Biochemist: The target is a bacterial mobilization protein from Streptococcus acidominimus, possibly just one domain of it: MNNRYRTNLRMVYLSDSENQQLISRMREMGSRTFSEYARWALLYPERSIVKIDTSGYEELMRELTRIGNNINQLARLSHQEQQVSSFTVEQLNESFEQLLLEIKVEFSASVKKVEEHYGRY

The starting design is a 69-residue minibinder: GEFVIDLDDPKVQKYMSILKKGKKGGIKEELEAFAEVYNDLLDEADDDDDDDDKRDALMILLYMLLEAI

How does it sit?

Structural biologist: Every structure and every change in binding here is a computed prediction, with nothing measured. The binder's opening strand pairs with the target strand around Val50 and Ile52. Its second and third helices lie against the target's helices, covering nonpolar target residues such as Leu64, Ile71, Phe96, Ile103 and Phe107.

Biochemist: The first trial makes the binder swaps Leu7Asn + Ile27Tyr + Tyr63Ile. What happens?

Structural biologist: They are predicted to diminish binding greatly. Originally, binder Leu7 and Tyr63 both rest on target Val50, while binder Ile27 meets target Leu92, Asn93 and Phe96. The variant cannot be placed reliably, so its contacts are unknown, and no single swap can be blamed.

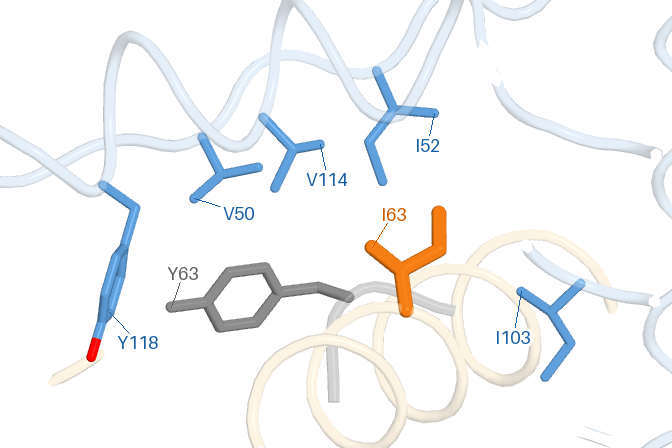
Tyr63Ile, overlaid on the earlier pose near target Val50, Ile52 and Ile103, with the old side chain gray, the new one orange and target residues blue. Dashes in these pictures mark polar contacts in a single prediction; the text goes by what most predictions agree on, which may be fewer bonds.

Biochemist: What about Asp8Arg + Tyr38Leu + Leu66Trp?

Structural biologist: The set is predicted to be tolerated, without gain, so the starting design stays. Binder Trp66 keeps leucine's contacts with target Ile103 and Val111, adds Phe107 and hydrogen-bonds to Ser108. Binder Leu38, however, gives up tyrosine's packing against target Gly68 and Asn72, and position 8 only grazes the target either way. Gains and losses may cancel.

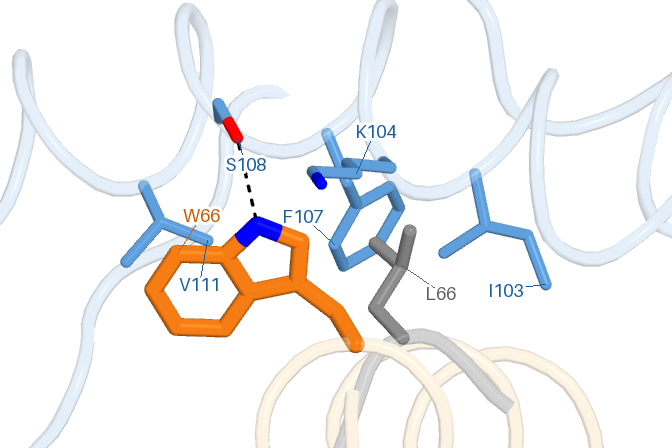
Leu66Trp beside target Ile103, Phe107, Ser108 and Val111.

Biochemist: And Phe34Ala + Lys54Met + Leu66Ala?

Structural biologist: That variant scores below the start. Binder Phe34 had covered target Ile71 and Phe96, and binder Leu66 target Ile103 and Val111, whereas Lys54 hardly reached the target. No dependable pose emerges, but cutting two large nonpolar side chains down to methyl groups plausibly leaves hollows in the interface.

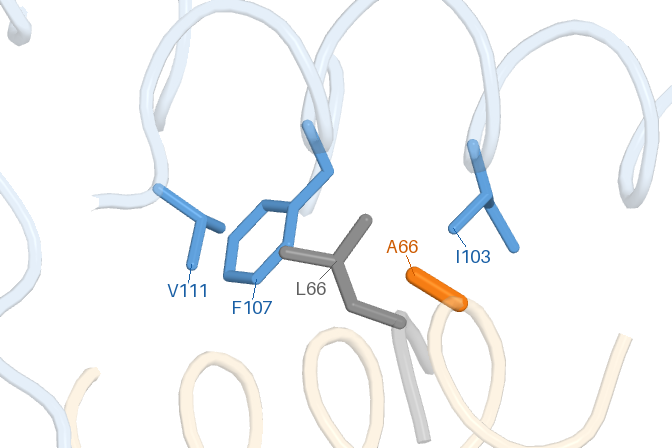
Leu66Ala with target Ile103, Phe107 and Val111.

Biochemist: How does Leu7Gln + Ile27Tyr + Lys54Val fare?

Structural biologist: It is a far poorer predicted binder, with no trustworthy placement. Like the first trial, it combines Tyr27 with a polar replacement for binder Leu7, which lay against target Ser48 and Val50. Either change could be responsible, and these trials cannot separate them.

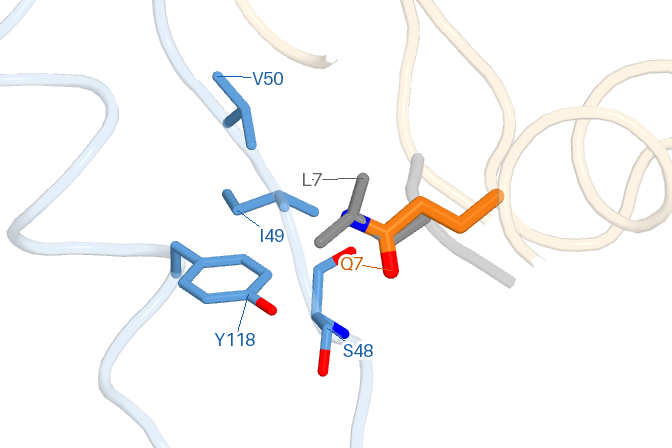
Leu7Gln, laid onto the earlier pose, near target Ser48, Ile49 and Val50.

Biochemist: What does Leu66Tyr do alone?

Structural biologist: It is predicted to boost binding, and this becomes the running best. Where leucine touched target Ile103 and Val111, tyrosine also reaches Lys104, Phe107 and Ser108, so the ring probably helps by covering more of that helix. Elsewhere, binder Asp8 gains a hydrogen bond to the backbone of target Ser48, while binder Phe3 stops packing against target Ile52.

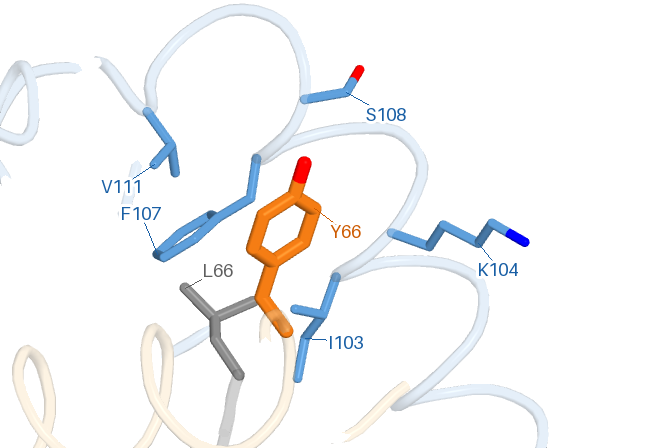
Leu66Tyr against target Ile103, Lys104, Phe107, Ser108 and Val111.

Biochemist: With Tyr66 in place, what comes of Phe3Val?

Structural biologist: The swap is superior by the score and is carried forward. Both residues make a backbone hydrogen bond with target Ile52 and lean on target Thr54, so the contacts do not explain the gain. One possibility is that valine, branched close to the backbone, favors the strand shape needed for pairing.

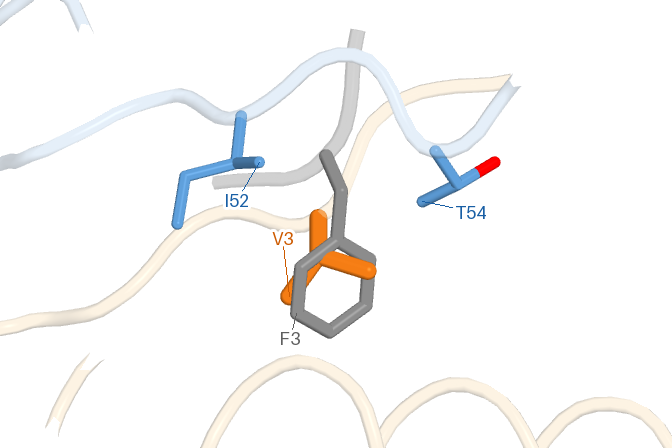
Phe3Val next to target Ile52 and Thr54.

Biochemist: And Asp6Trp, on the same strand?

Structural biologist: It scores about level with the running best and is not kept. Binder Asp6 forms a salt bridge with target Arg47. Tryptophan loses that charge pairing but still lies against target Arg47 and Ile49, and it reaches Met29 too. The added surface may make up for the bridge.

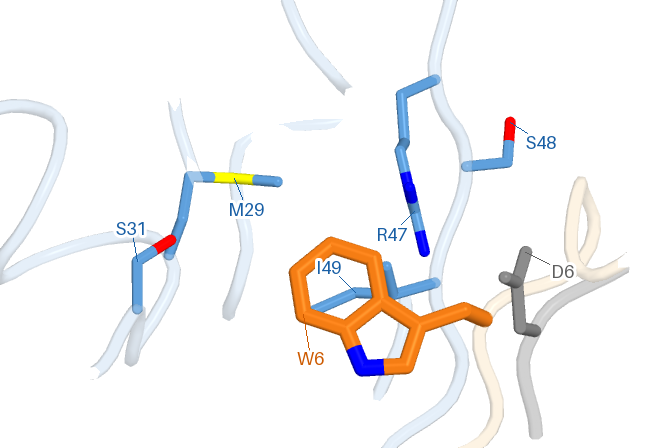
Asp6Trp among target Met29, Arg47 and Ile49.

Biochemist: What about Leu62Asp, in the third helix?

Structural biologist: It is predicted to be severely damaging. Binder Leu62 nestles among target Leu60, Leu64, Ile103 and Phe107, and with aspartate there is no convincing pose. Burying a carboxylate there would strip it of water without supplying a charged partner, which is the likely cost.

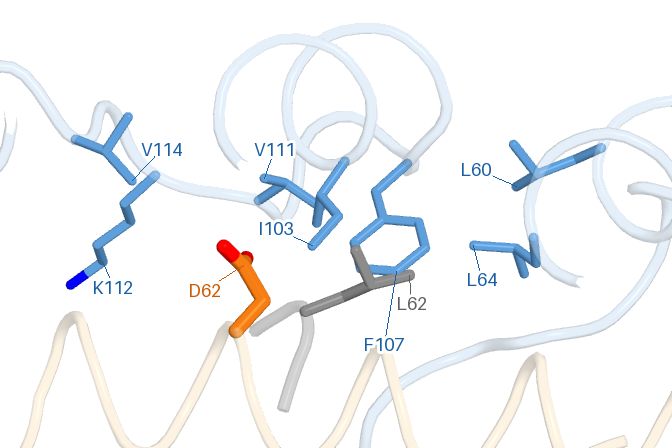
Leu62Asp with target Leu60, Leu64, Ile103 and Phe107.

Biochemist: How about Val4Ile + Ala35Lys + Leu58Ala?

Structural biologist: Predicted binding is essentially unchanged, and the running best stands. Binder position 4 still touches target Lys51, and position 35 still meets target Ile71. Binder Ala58 keeps target Met61 but loses Leu64, while binder Tyr38 picks up a hydrogen bond to target Asn69. Small effects could be offsetting each other.

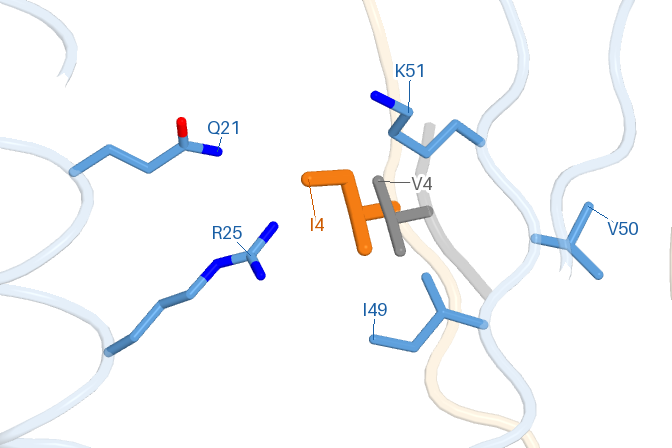
Val4Ile near target Ile49, Val50 and Lys51.

Biochemist: What follows from Ile27Arg + Tyr38Phe + Ile69Gln?

Structural biologist: Together they are predicted to be advantageous, and all three join the running best. Binder Arg27 trades packing against target Phe96 and Glu97 for a hydrogen bond to Asn93. Binder Phe38 sits on target Gly68 and Asn69, where tyrosine sat on Thr65 and Gly68. Binder Gln69 lets go of target Leu100, Ile103 and Lys104. The whole pose also shifts, bringing binder Leu7 against target Val114 and His117, so no one swap earns the credit.

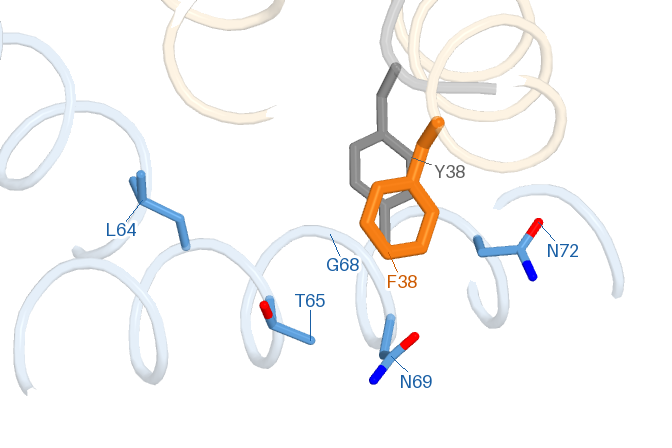
Tyr38Phe beside target Thr65, Gly68 and Asn69.

Biochemist: And Phe34Leu + Phe38His + Tyr63His?

Structural biologist: This variant is inferior by the score and is set aside. Binder Leu34 holds target Ile71 but loses Phe96. Binder His38 gains a hydrogen bond to target Asn72, while binder His63 stays among nonpolar residues without tyrosine's hydrogen bonds to the backbone of target Leu64 and Gly68. Losing the ring at 34 may matter, as the earlier set containing Phe34Ala also suggests, but neither trial isolates it.

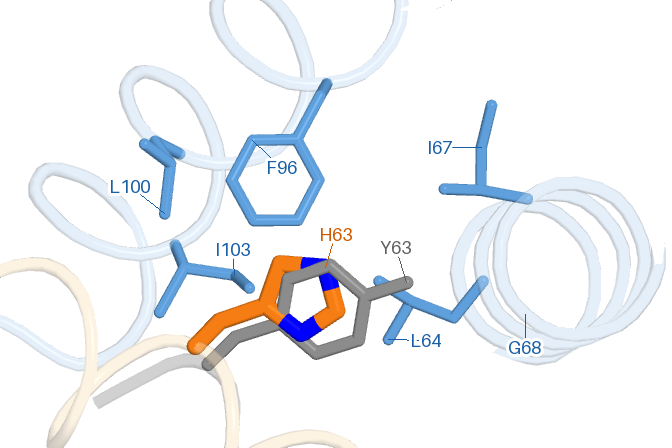
Tyr63His among target Leu64, Phe96, Leu100 and Ile103.

Biochemist: What is the result of Glu30Ala + Leu58Lys + Leu62Met?

Structural biologist: It is a better predicted binder and takes over as the running best. In the previous pose, none of these positions held a lasting contact. Now the binder moves again, and its Met62 settles among target Leu60, Met61, Leu64, Ile103 and Phe107. Binder Lys58 runs along target Met61 and Leu64 and hydrogen-bonds to Thr65, while binder Ala30 just brushes target Phe96. Flexible methionine may mold to the greasy patch, and lysine offers a nonpolar stem with a polar tip, though their separate contributions are unknown.

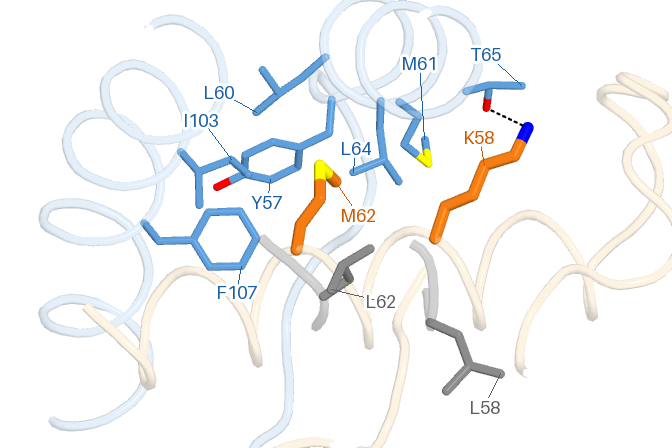
Leu62Met + Leu58Lys, with the old binder laid onto the new pose, near target Met61, Leu64, Thr65 and Phe107.

Biochemist: What does Leu42Met do?

Structural biologist: It is predicted to be neutral and is not adopted. This binder loop position has no stable contact with the target as either leucine or methionine.

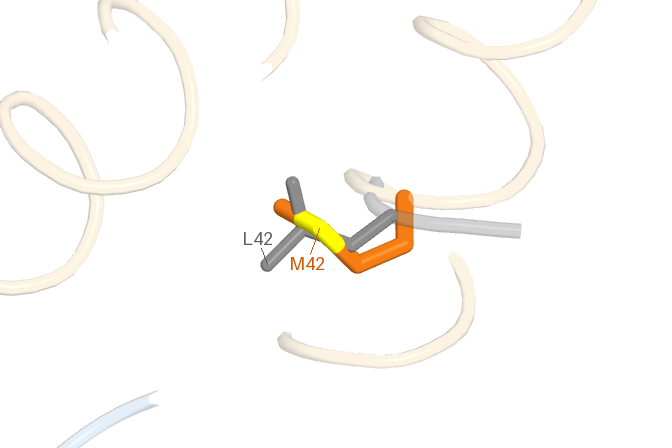
Leu42Met, with no target residue close enough to draw.

Biochemist: And Leu31Ile, in the second helix?

Structural biologist: The score hardly moves, so leucine stays. Both isomers touch target Ile71 and Phe96, with isoleucine exchanging target Leu92 for Asn93. Either nonpolar shape seems to serve.

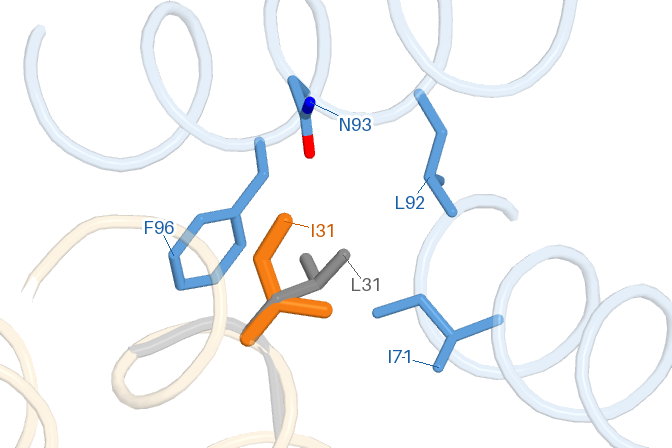
Leu31Ile with target Ile71, Leu92, Asn93 and Phe96.

Biochemist: How does Lys54Pro turn out?

Structural biologist: It is predicted to be tolerated, but does not displace the running best. Neither residue engages the target steadily, although neighboring binder Arg55 gains a salt bridge to target Glu58. Proline often disrupts helices, but this site may be near enough to the start of the third helix to accept it.

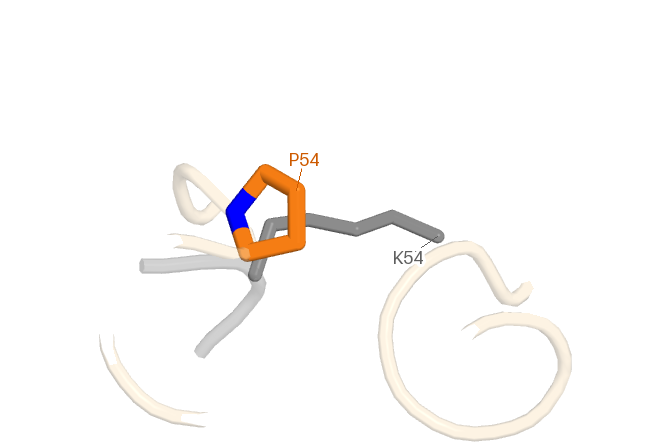
Lys54Pro, with the old binder laid onto the new pose and no target residue near enough to show.

Biochemist: What about Leu31Ile + Asp46Glu + Asp47Ala?

Structural biologist: That scores on a par with the running best, and nothing is carried forward. Binder Ile31 again exchanges target Leu92 for Asn93 while keeping Ile71 and Phe96. Binder loop positions 46 and 47 make no persistent contact before or after.

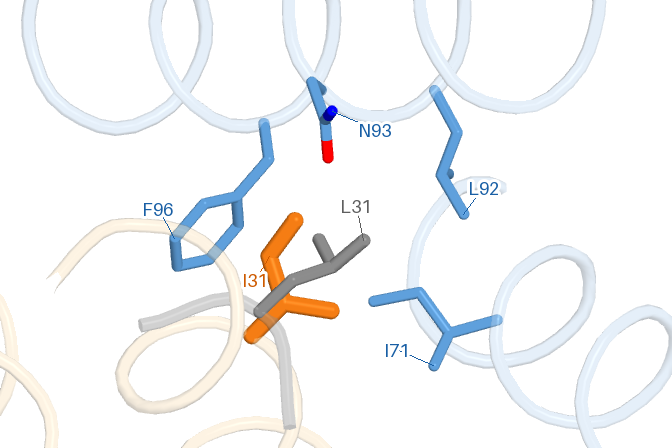
Leu31Ile near target Ile71, Leu92, Asn93 and Phe96.

Biochemist: And Val3Asp + Asp8Thr + Asp49Trp?

Structural biologist: These are predicted to diminish binding sharply, leaving the pose uncertain. Binder Val3 had paired with target Ile52 and packed against it and Thr54. Binder Asp8 had touched target Arg47 and hydrogen-bonded to the Ser48 backbone, while binder Asp49 had no firm contact. Aspartate is a poor strand former and may upset the pairing at position 3, but the other swaps could contribute.

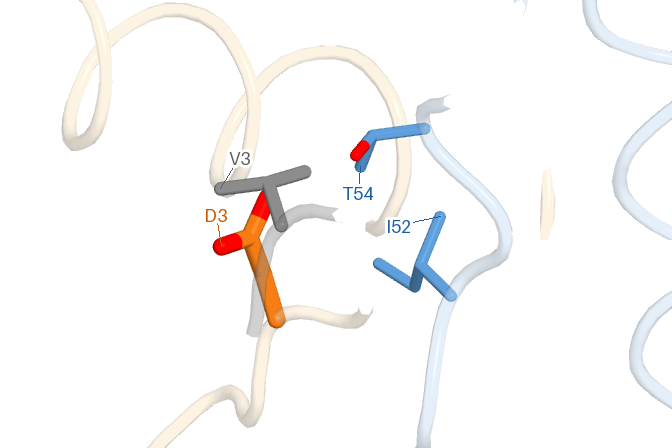
Val3Asp beside target Ile52 and Thr54.

Biochemist: Which design is best overall?

Structural biologist: The one carrying Phe3Val + Ile27Arg + Glu30Ala + Tyr38Phe + Leu58Lys + Leu62Met + Leu66Tyr + Ile69Gln: GEVVIDLDDPKVQKYMSILKKGKKGGRKEALEAFAEVFNDLLDEADDDDDDDDKRDAKMILMYMLYEAQ

It scores far above the start, and its interface is predicted with confidence. In this pose, binder Arg27 forms salt bridges with target Glu90 and Glu97, and binder Gln69 hydrogen-bonds to the backbone of target Leu100.

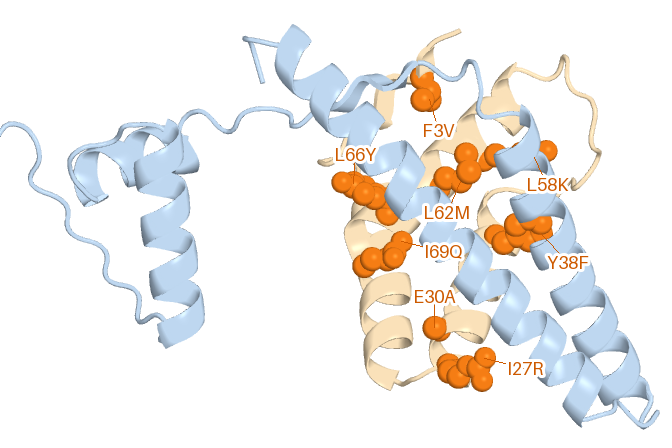
The whole final complex, with the target pale blue, the binder pale orange and side chains that differ from the start as orange spheres.

Biochemist: So what does this target want from a binder?

Structural biologist: The predictions favor a strand paired along target Ser48 to Thr54, with valine at binder position 3 and probably leucine at 7. They also favor broad nonpolar cover of the target helices: leucine or isoleucine at 31 and phenylalanine at 34 over target Ile71 and Phe96, methionine at 62 between target Leu64 and Phe107, and tyrosines at 63 and 66 around target Phe107. Phenylalanine at 38 and long polar side chains at 27, 58 and 69 appear to suit the surrounding surface, though only Val3 and Tyr66 show a predicted benefit on their own.

Above all, the predictions argue against aspartate at 62. Less directly, combined swaps warn against aspartate at 3, polar residues at 7, tyrosine at 27, and smaller side chains at 34, 63 or 66. Changes at binder loop positions 42, 46 and 47 offer little predicted return.